Designing a minibinder against a DUF488 domain-containing protein

The site on this DUF488 domain-containing protein posed a mixed chemical problem. Leucine and tryptophan side chains lay on loops among positively charged arginines and lysines, so a binder had to cover nonpolar surface while leaving nearby charges either paired or exposed to water.

Target sequence: MSAKVPNTNVRLKRAYETPAADDGARILVDRLWPRAVSKQALALDKWMKDIAPSTGLRRWFEHDPGRWHEFCRRYAAEVQEHQDLLDELRARARKGRITLVFSARDEVHNDAVALRDFILHGLADREDAKVQRK

Starting minibinder, 92 residues: MNEKLFKMILKEAEKEGKEMLKEFKEMDPDISDEEVILIVFPAVAKELLKKKHAPKLSKEEIEEIEKLIDEYYDKYEEIVEKKDEEDEEENQ

The two are predicted to dock like this:
């Protein structure tokens, strides 16, 4: 945790929005490719599918707001198994803007939102998963 | 009638979609054939409908076939995701 990632360096954008010149590195963080979106339309620098939550976790969550905190806790544990990928995202974000591209319709409770939080604030002490234990 | 045409479109889309497999494998060497099918077939099928078959069809017929294509994709996606989930459990 030597250097902080600026909050403005991690953008979130749905796959169906038009890419912008100031998006920086565009990184798809979904397990599956967005439906009916061409490679050219996504304009990706990388498809980082292994950072996405497991299919089982995502299907259990189904964007249920009541499951959001438990989802974030479980997803953080999965991301710990891919610390190399998280470190890559953080390193890129320190140097300039990155845009996490995702397809979910719920723009508030989705895995890209959680992943942005992990990039900005780390995993170990970001136990918002602890918030609902009480 | 519309179901017969729908099945013909899917067969044509499968043939065209296979040409795109190499492109996706270069981007993600671990991508499965089933995943590539899921990515390419709905778009290819709709394009084939629009370009090859739609001039001979009513607006209502086109909409019905588009709905069938979307329903097929939804069902296929579910099957693929269930298999992914099963594979994840076996590898834990």
């Amino acid at each position: 945790m030597s250097a902080k990632v600026p909050n403005t360096n991690v953008r979130l954008k749905r796959a169906y929005e038009t890419p912008a010149a100031d998006d920086g590195a565009r990184i798809l963080v979904d397990r599956l490719w967005p439906r009916a979106v061409s490679k050219q339309a996504l304009a990706l620098d990388k498809w980082m599918k292994d950072i996405a939550p497991s299919t089982g976790l995502r299907r259990w969550f189904e964007h249920d707001p009541g499951r959001w905190h438990e989802f974030c806790r479980r997803y953080a544990a999965e991301v710990q198994e891919h610390q190399d990928l998280l470190d890559e995202l953080r390193a890129r974000a320190r140097k300039g803007r990155i845009t996490l591209v995702f397809s979910a319709r719920d723009e508030v409770h989705n895995d890209a939102v959680a992943l942005r939080d992990f990039i900005l604030h780390g995993l170990a002490d970001r136990e918002d998963a602890k918030v609902q234990r009480k | 009638m519309n179901e017969k045409l729908f099945k013909m479109i899917l067969k044509e889309a499968e043939k065209e979609g296979k040409e795109m497999l190499k492109e996706f494998k270069e981007m993600d060497p671990d991508i499965s054939d089933e995943e590539v099918i899921l990515i390419v077939f709905p778009a290819v099928a709709k394009e084939l409908l629009k370009k090859k078959h739609a001039p001979k069809l009513s607006k209502e017929e086109i909409e019905e076939i588009e709905k069938l294509i979307d329903e097929y994709y939804d069902k296929y996606e579910e099957i693929v995701e269930k298999k992914d989930e099963e594979d994840e459990e076996e590898n834990q």

The target's loops presented R31, L32, W33, R35, A36 and W47, while its helices carried K39, K49, T55, G56, R58 and R59. The binder faced them with three helices and a loop. Each candidate was compared with the parent, meaning the best design up to that point. All structures, and all gains, losses and ties, were computed rather than measured.

1. D87->A, in binder helix 3, made the modelled interaction stronger. Neither aspartate nor alanine held a steady contact with the target, although binder E77 newly rested against target L32. Alanine favors helices and may have eased repulsion in this acidic stretch, but the contacts offered no direct explanation. This candidate became the parent.

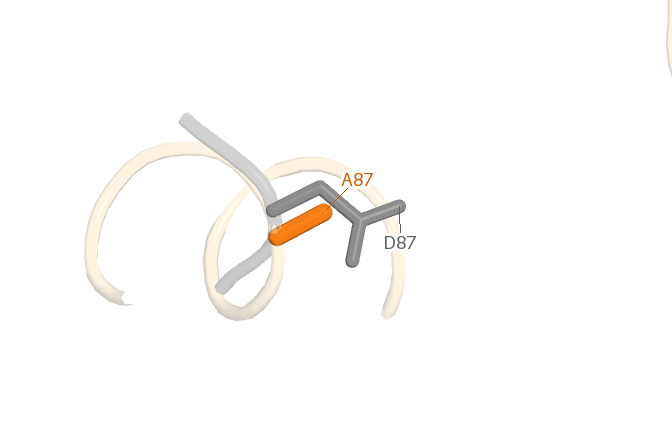
D87->A, with no target residue near enough to draw; close-ups show the old side chain in gray, the new one in orange and target residues in blue. In every panel, a dashed line is a polar contact in that particular model; the text counts only contacts that most of the models share.

2. E85->L, also in helix 3, made binding much more likely, by the model. The glutamate had touched target G56 and formed a salt bridge with R59, whereas leucine lay against target T55 and R59. Elsewhere, binder L38 and A43 gained contacts, while M27, I31 and E78 lost some. The threonine methyl group and the arginine's hydrocarbon stem offer nonpolar surface, which leucine probably covered better. The mutation was kept.

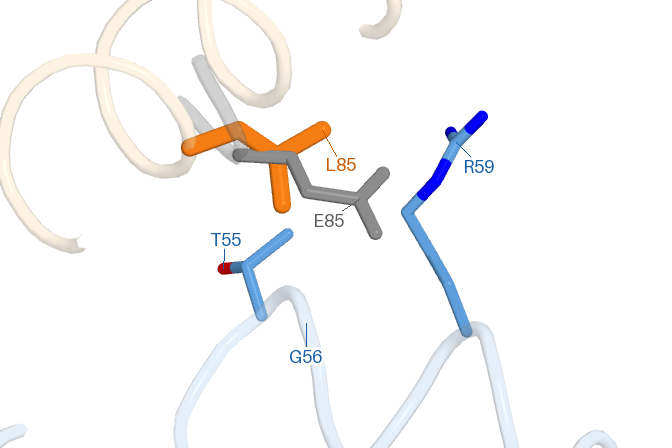
E85->L beside target T55, G56 and R59.

3. With P42->Q/K46->Y in helix 2, the modelled interaction grew stronger. Proline had rested on target R35 and A36; glutamine stayed against A36 and hydrogen-bonded to its backbone. Tyrosine touched target A36, as lysine had. The new hydrogen bond, the removal of a helical proline or the loss of positive charge near a basic site could each have helped, but the mutations were not separated. Both were carried forward.

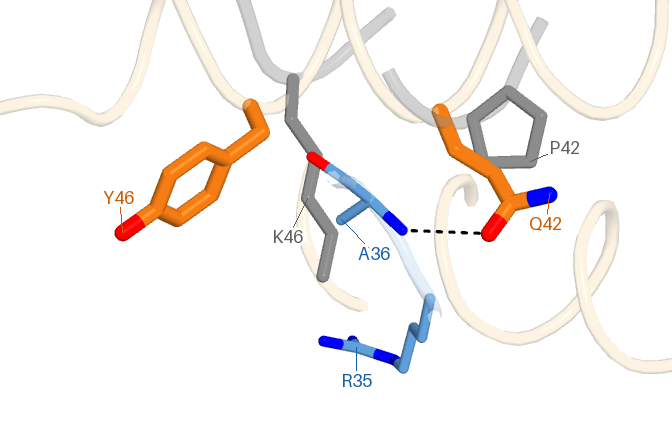
P42->Q/K46->Y beside target R35 and A36.

4. L85->E weakened the modelled interaction. Leucine's packing against target T55 and R59 gave way to a glutamate that only grazed R59. This agreed with candidate 2 and suggested that a nearby arginine does not automatically call for an acid. The parent kept L85.

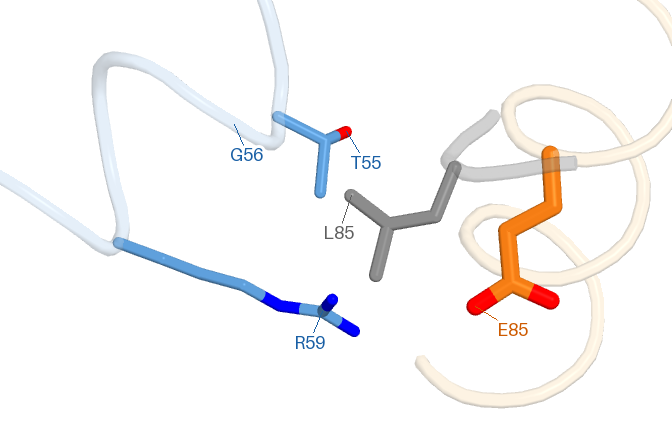
L85->E beside target T55, G56 and R59.

5. I69->Y, in helix 3, left the binder far less likely to bind, by the model. Isoleucine had leaned on target R35, but tyrosine found no lasting partner. Binder E23 and M27 also lost contact with target K39. The long, rigid ring may not have fitted the space that isoleucine filled, and the mutation was dropped.

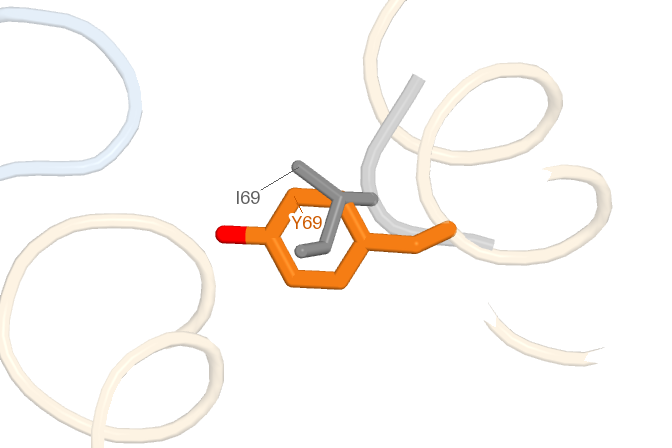
I69->Y, with the old binder laid onto the new pose and no target residue near enough to draw.

6. D28->E/A43->K made the modelled interaction much weaker. In the binder's loop, E28 preserved the aspartate's contact with target W47 and its salt bridge to K49. In helix 2, alanine had touched only target S38, while lysine spread across A36, V37 and S38. Crowding or added positive charge there was a plausible cause, though neither mutation was tested alone. The parent was retained.

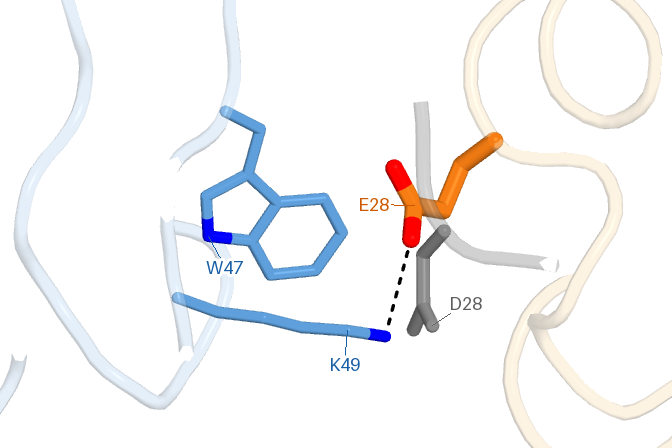
D28->E beside target W47 and K49.

7. After I39->M in helix 2, predicted binding fell sharply. Isoleucine had sat against target W33, and methionine reached both W33 and W47. Meanwhile, binder M27 and D28 lost their contacts with target W47. The longer, more flexible side chain may have displaced its neighbors, so reaching an extra residue need not improve an interface. I39 stayed.

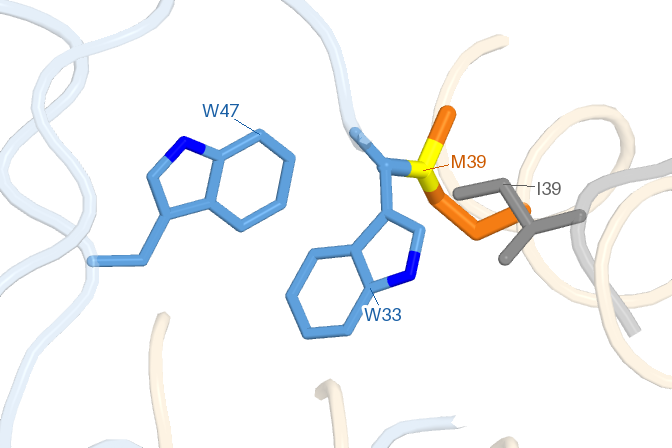
I39->M beside target W33 and W47.

8. E81->W/E88->H, both in helix 3, greatly weakened the modelled interaction. Tryptophan touched target T55 and R59 but could not replace the glutamate's salt bridges to R58 and R59. Histidine gave up the packing on target S54 and T55 and the hydrogen bonds to the T55 and G56 backbone. Lost charge pairing was a reasonable explanation, but this candidate could not divide the cost between its mutations. Neither was kept.

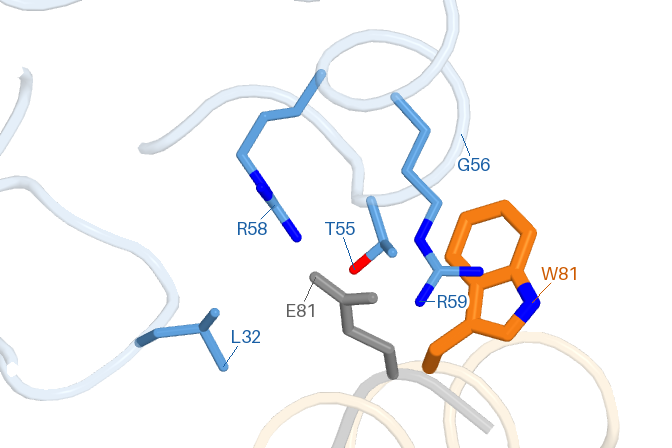
E81->W beside target L32, T55, G56, R58 and R59.

9. E77->D, in helix 3, left the modelled interaction about the same. Both acids lay against target L32, so the shorter chain apparently sufficed. Among other changes, binder E81 lost its salt bridge to target R58 without evident cost. The parent remained in place.

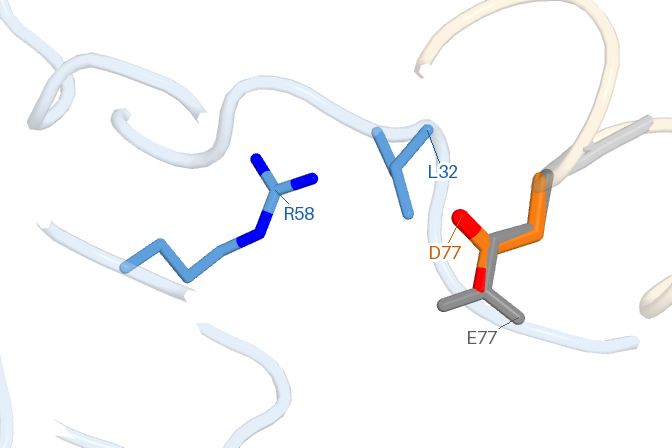
E77->D beside target L32 and R58.

10. By the model, Y73->R in helix 3 made binding less likely. Both side chains packed against target R35, but arginine brought its own positive charge close to that residue. Repulsion between the two was the likely penalty, and the parent kept Y73.

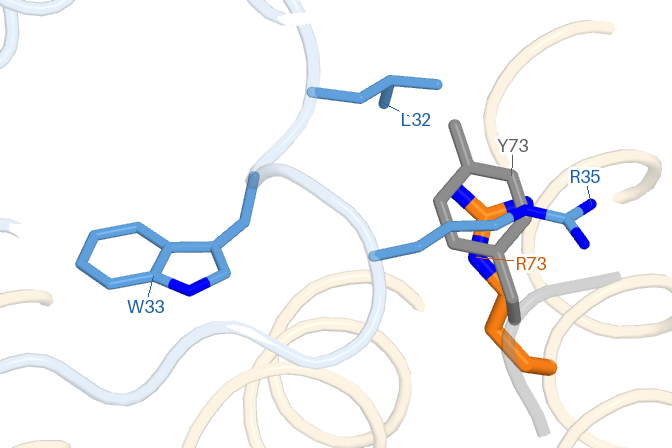
Y73->R beside target L32, W33 and R35.

11. V80->I, in helix 3, produced a much weaker modelled interaction. Either residue touched target L32, yet binder D28 and I31 came away from target W47. New salt bridges from binder E35 to target R31 and K49 did not compensate. One extra methylene may have disturbed a close fit, although the local contacts did not explain so large an effect. V80 was retained.

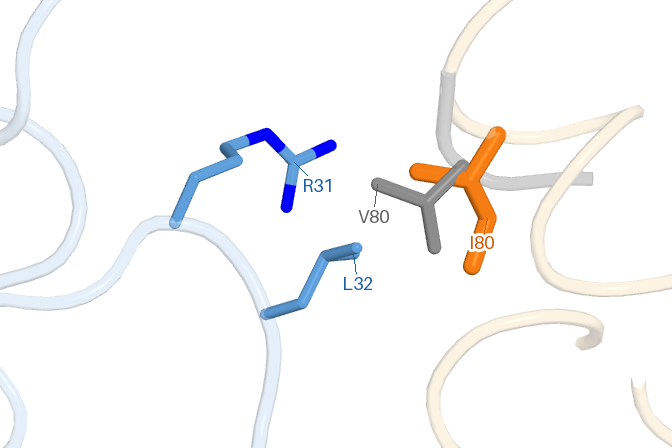
V80->I beside target R31 and L32.

12. E23->D/Q42->G made no clear difference to predicted binding. In helix 1, aspartate maintained the packing and salt bridge with target K39. Glycine lost the hydrogen bond to the target's A36 backbone and hardly reached that residue. Unless the two mutations offset each other, that bond contributed little, a reason for caution about crediting it in candidate 3. The parent was unchanged.

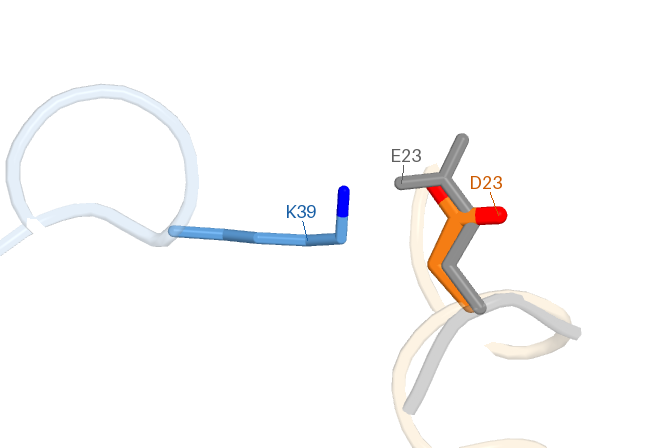
E23->D beside target K39.

13. With Y73->V, the binder was about as likely to bind as the parent, by the model. Valine still lay against target R35, so the aromatic ring seemed dispensable. The contacts gained and lost elsewhere matched those in candidate 10, which supported charge repulsion as the problem with arginine. The mutation was not adopted.

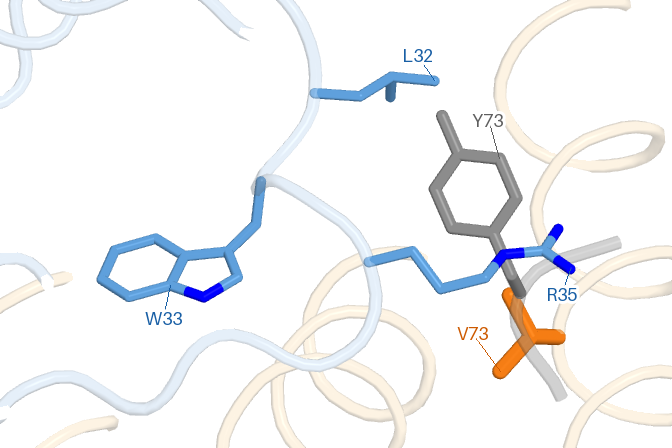
Y73->V beside target L32, W33 and R35.

14. Y76->Q/E81->P, in helix 3, made the modelled interaction far weaker. Tyrosine had covered target L32 and W33 and hydrogen-bonded to the W33 backbone, while glutamate had paired with target R58 and R59. Neither replacement held a stable contact, and the binder shifted on the target. Proline may also have distorted the helix, but the two effects could not be disentangled. Both mutations were discarded.

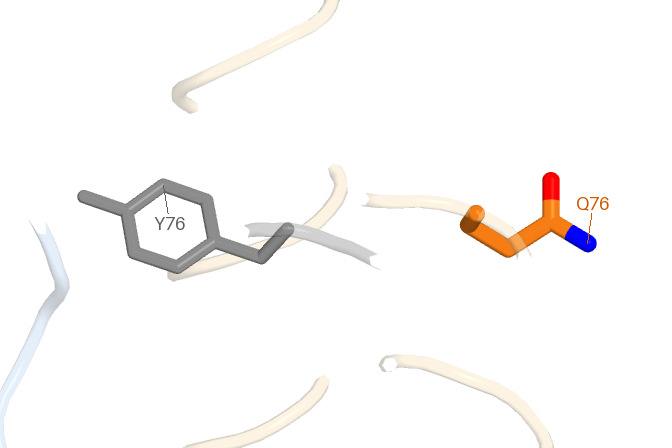
Y76->Q, with the old binder laid onto the new pose and no target residue near enough to draw.

15. E88->N left predicted binding essentially level. Asparagine lost the glutamate's packing against target S54 and T55, along with its hydrogen bonds to the T55 and G56 backbone. These contacts near the binder's end apparently added little. That made E81->W the likelier cause in candidate 8, although histidine need not behave like asparagine. The parent kept E88.

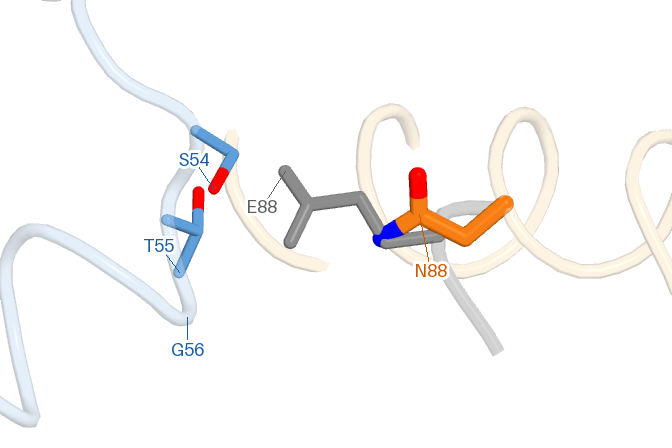
E88->N beside target S54, T55 and G56.

16. Y76->W made binding much less likely, by the model. Tryptophan kept neither the packing on target L32 and W33 nor the hydrogen bond to the W33 backbone, and binder Y73 lost touch with target R35. Aromatic character alone was evidently insufficient; tyrosine's size, its hydroxyl group or both probably mattered. The mutation was rejected.

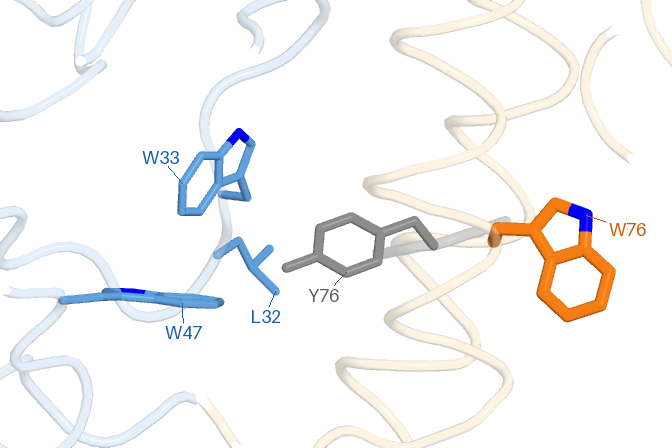
Y76->W beside target L32, W33 and W47.

The best design overall was candidate 3, which carried P42->Q/K46->Y/E85->L/D87->A. Its modelled interaction was much stronger than that of the starting design, and its interface was predicted with confidence.

Final sequence: MNEKLFKMILKEAEKEGKEMLKEFKEMDPDISDEEVILIVFQAVAYELLKKKHAPKLSKEEIEEIEKLIDEYYDKYEEIVEKKDLEAEEENQ

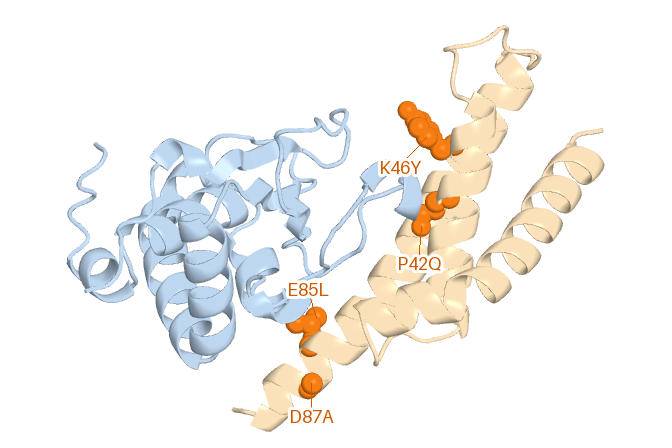
The final complex, with the target in pale blue, the binder in pale orange and side chains that differ from the start as orange spheres.

The predictions favored a closely fitted nonpolar center: binder I39 against target W33, V80 against target L32, and Y76 spanning both with a hydrogen bond to the target backbone. Beside target R35, they favored isoleucine at binder position 69 and an uncharged side chain, tyrosine or valine, at 73. Binder position 85 did better with leucine than glutamate against target T55 and R59, and position 87 with alanine than aspartate. Binder Q42 and Y46 were favored as a pair beside target A36.

Around that center, acids at binder positions 23, 28, 70, 81 and 84 paired with the target's basic residues, though their individual worth was not isolated. Binder positions 77 and 88 tolerated shorter polar side chains. The predictions argued against larger or reshaped residues at binder positions 39, 69, 76 and 80, and against positive charge at 73. Less certainly, because the evidence came from double mutations, they also disfavored lysine at 43 and removal of the acid at 81.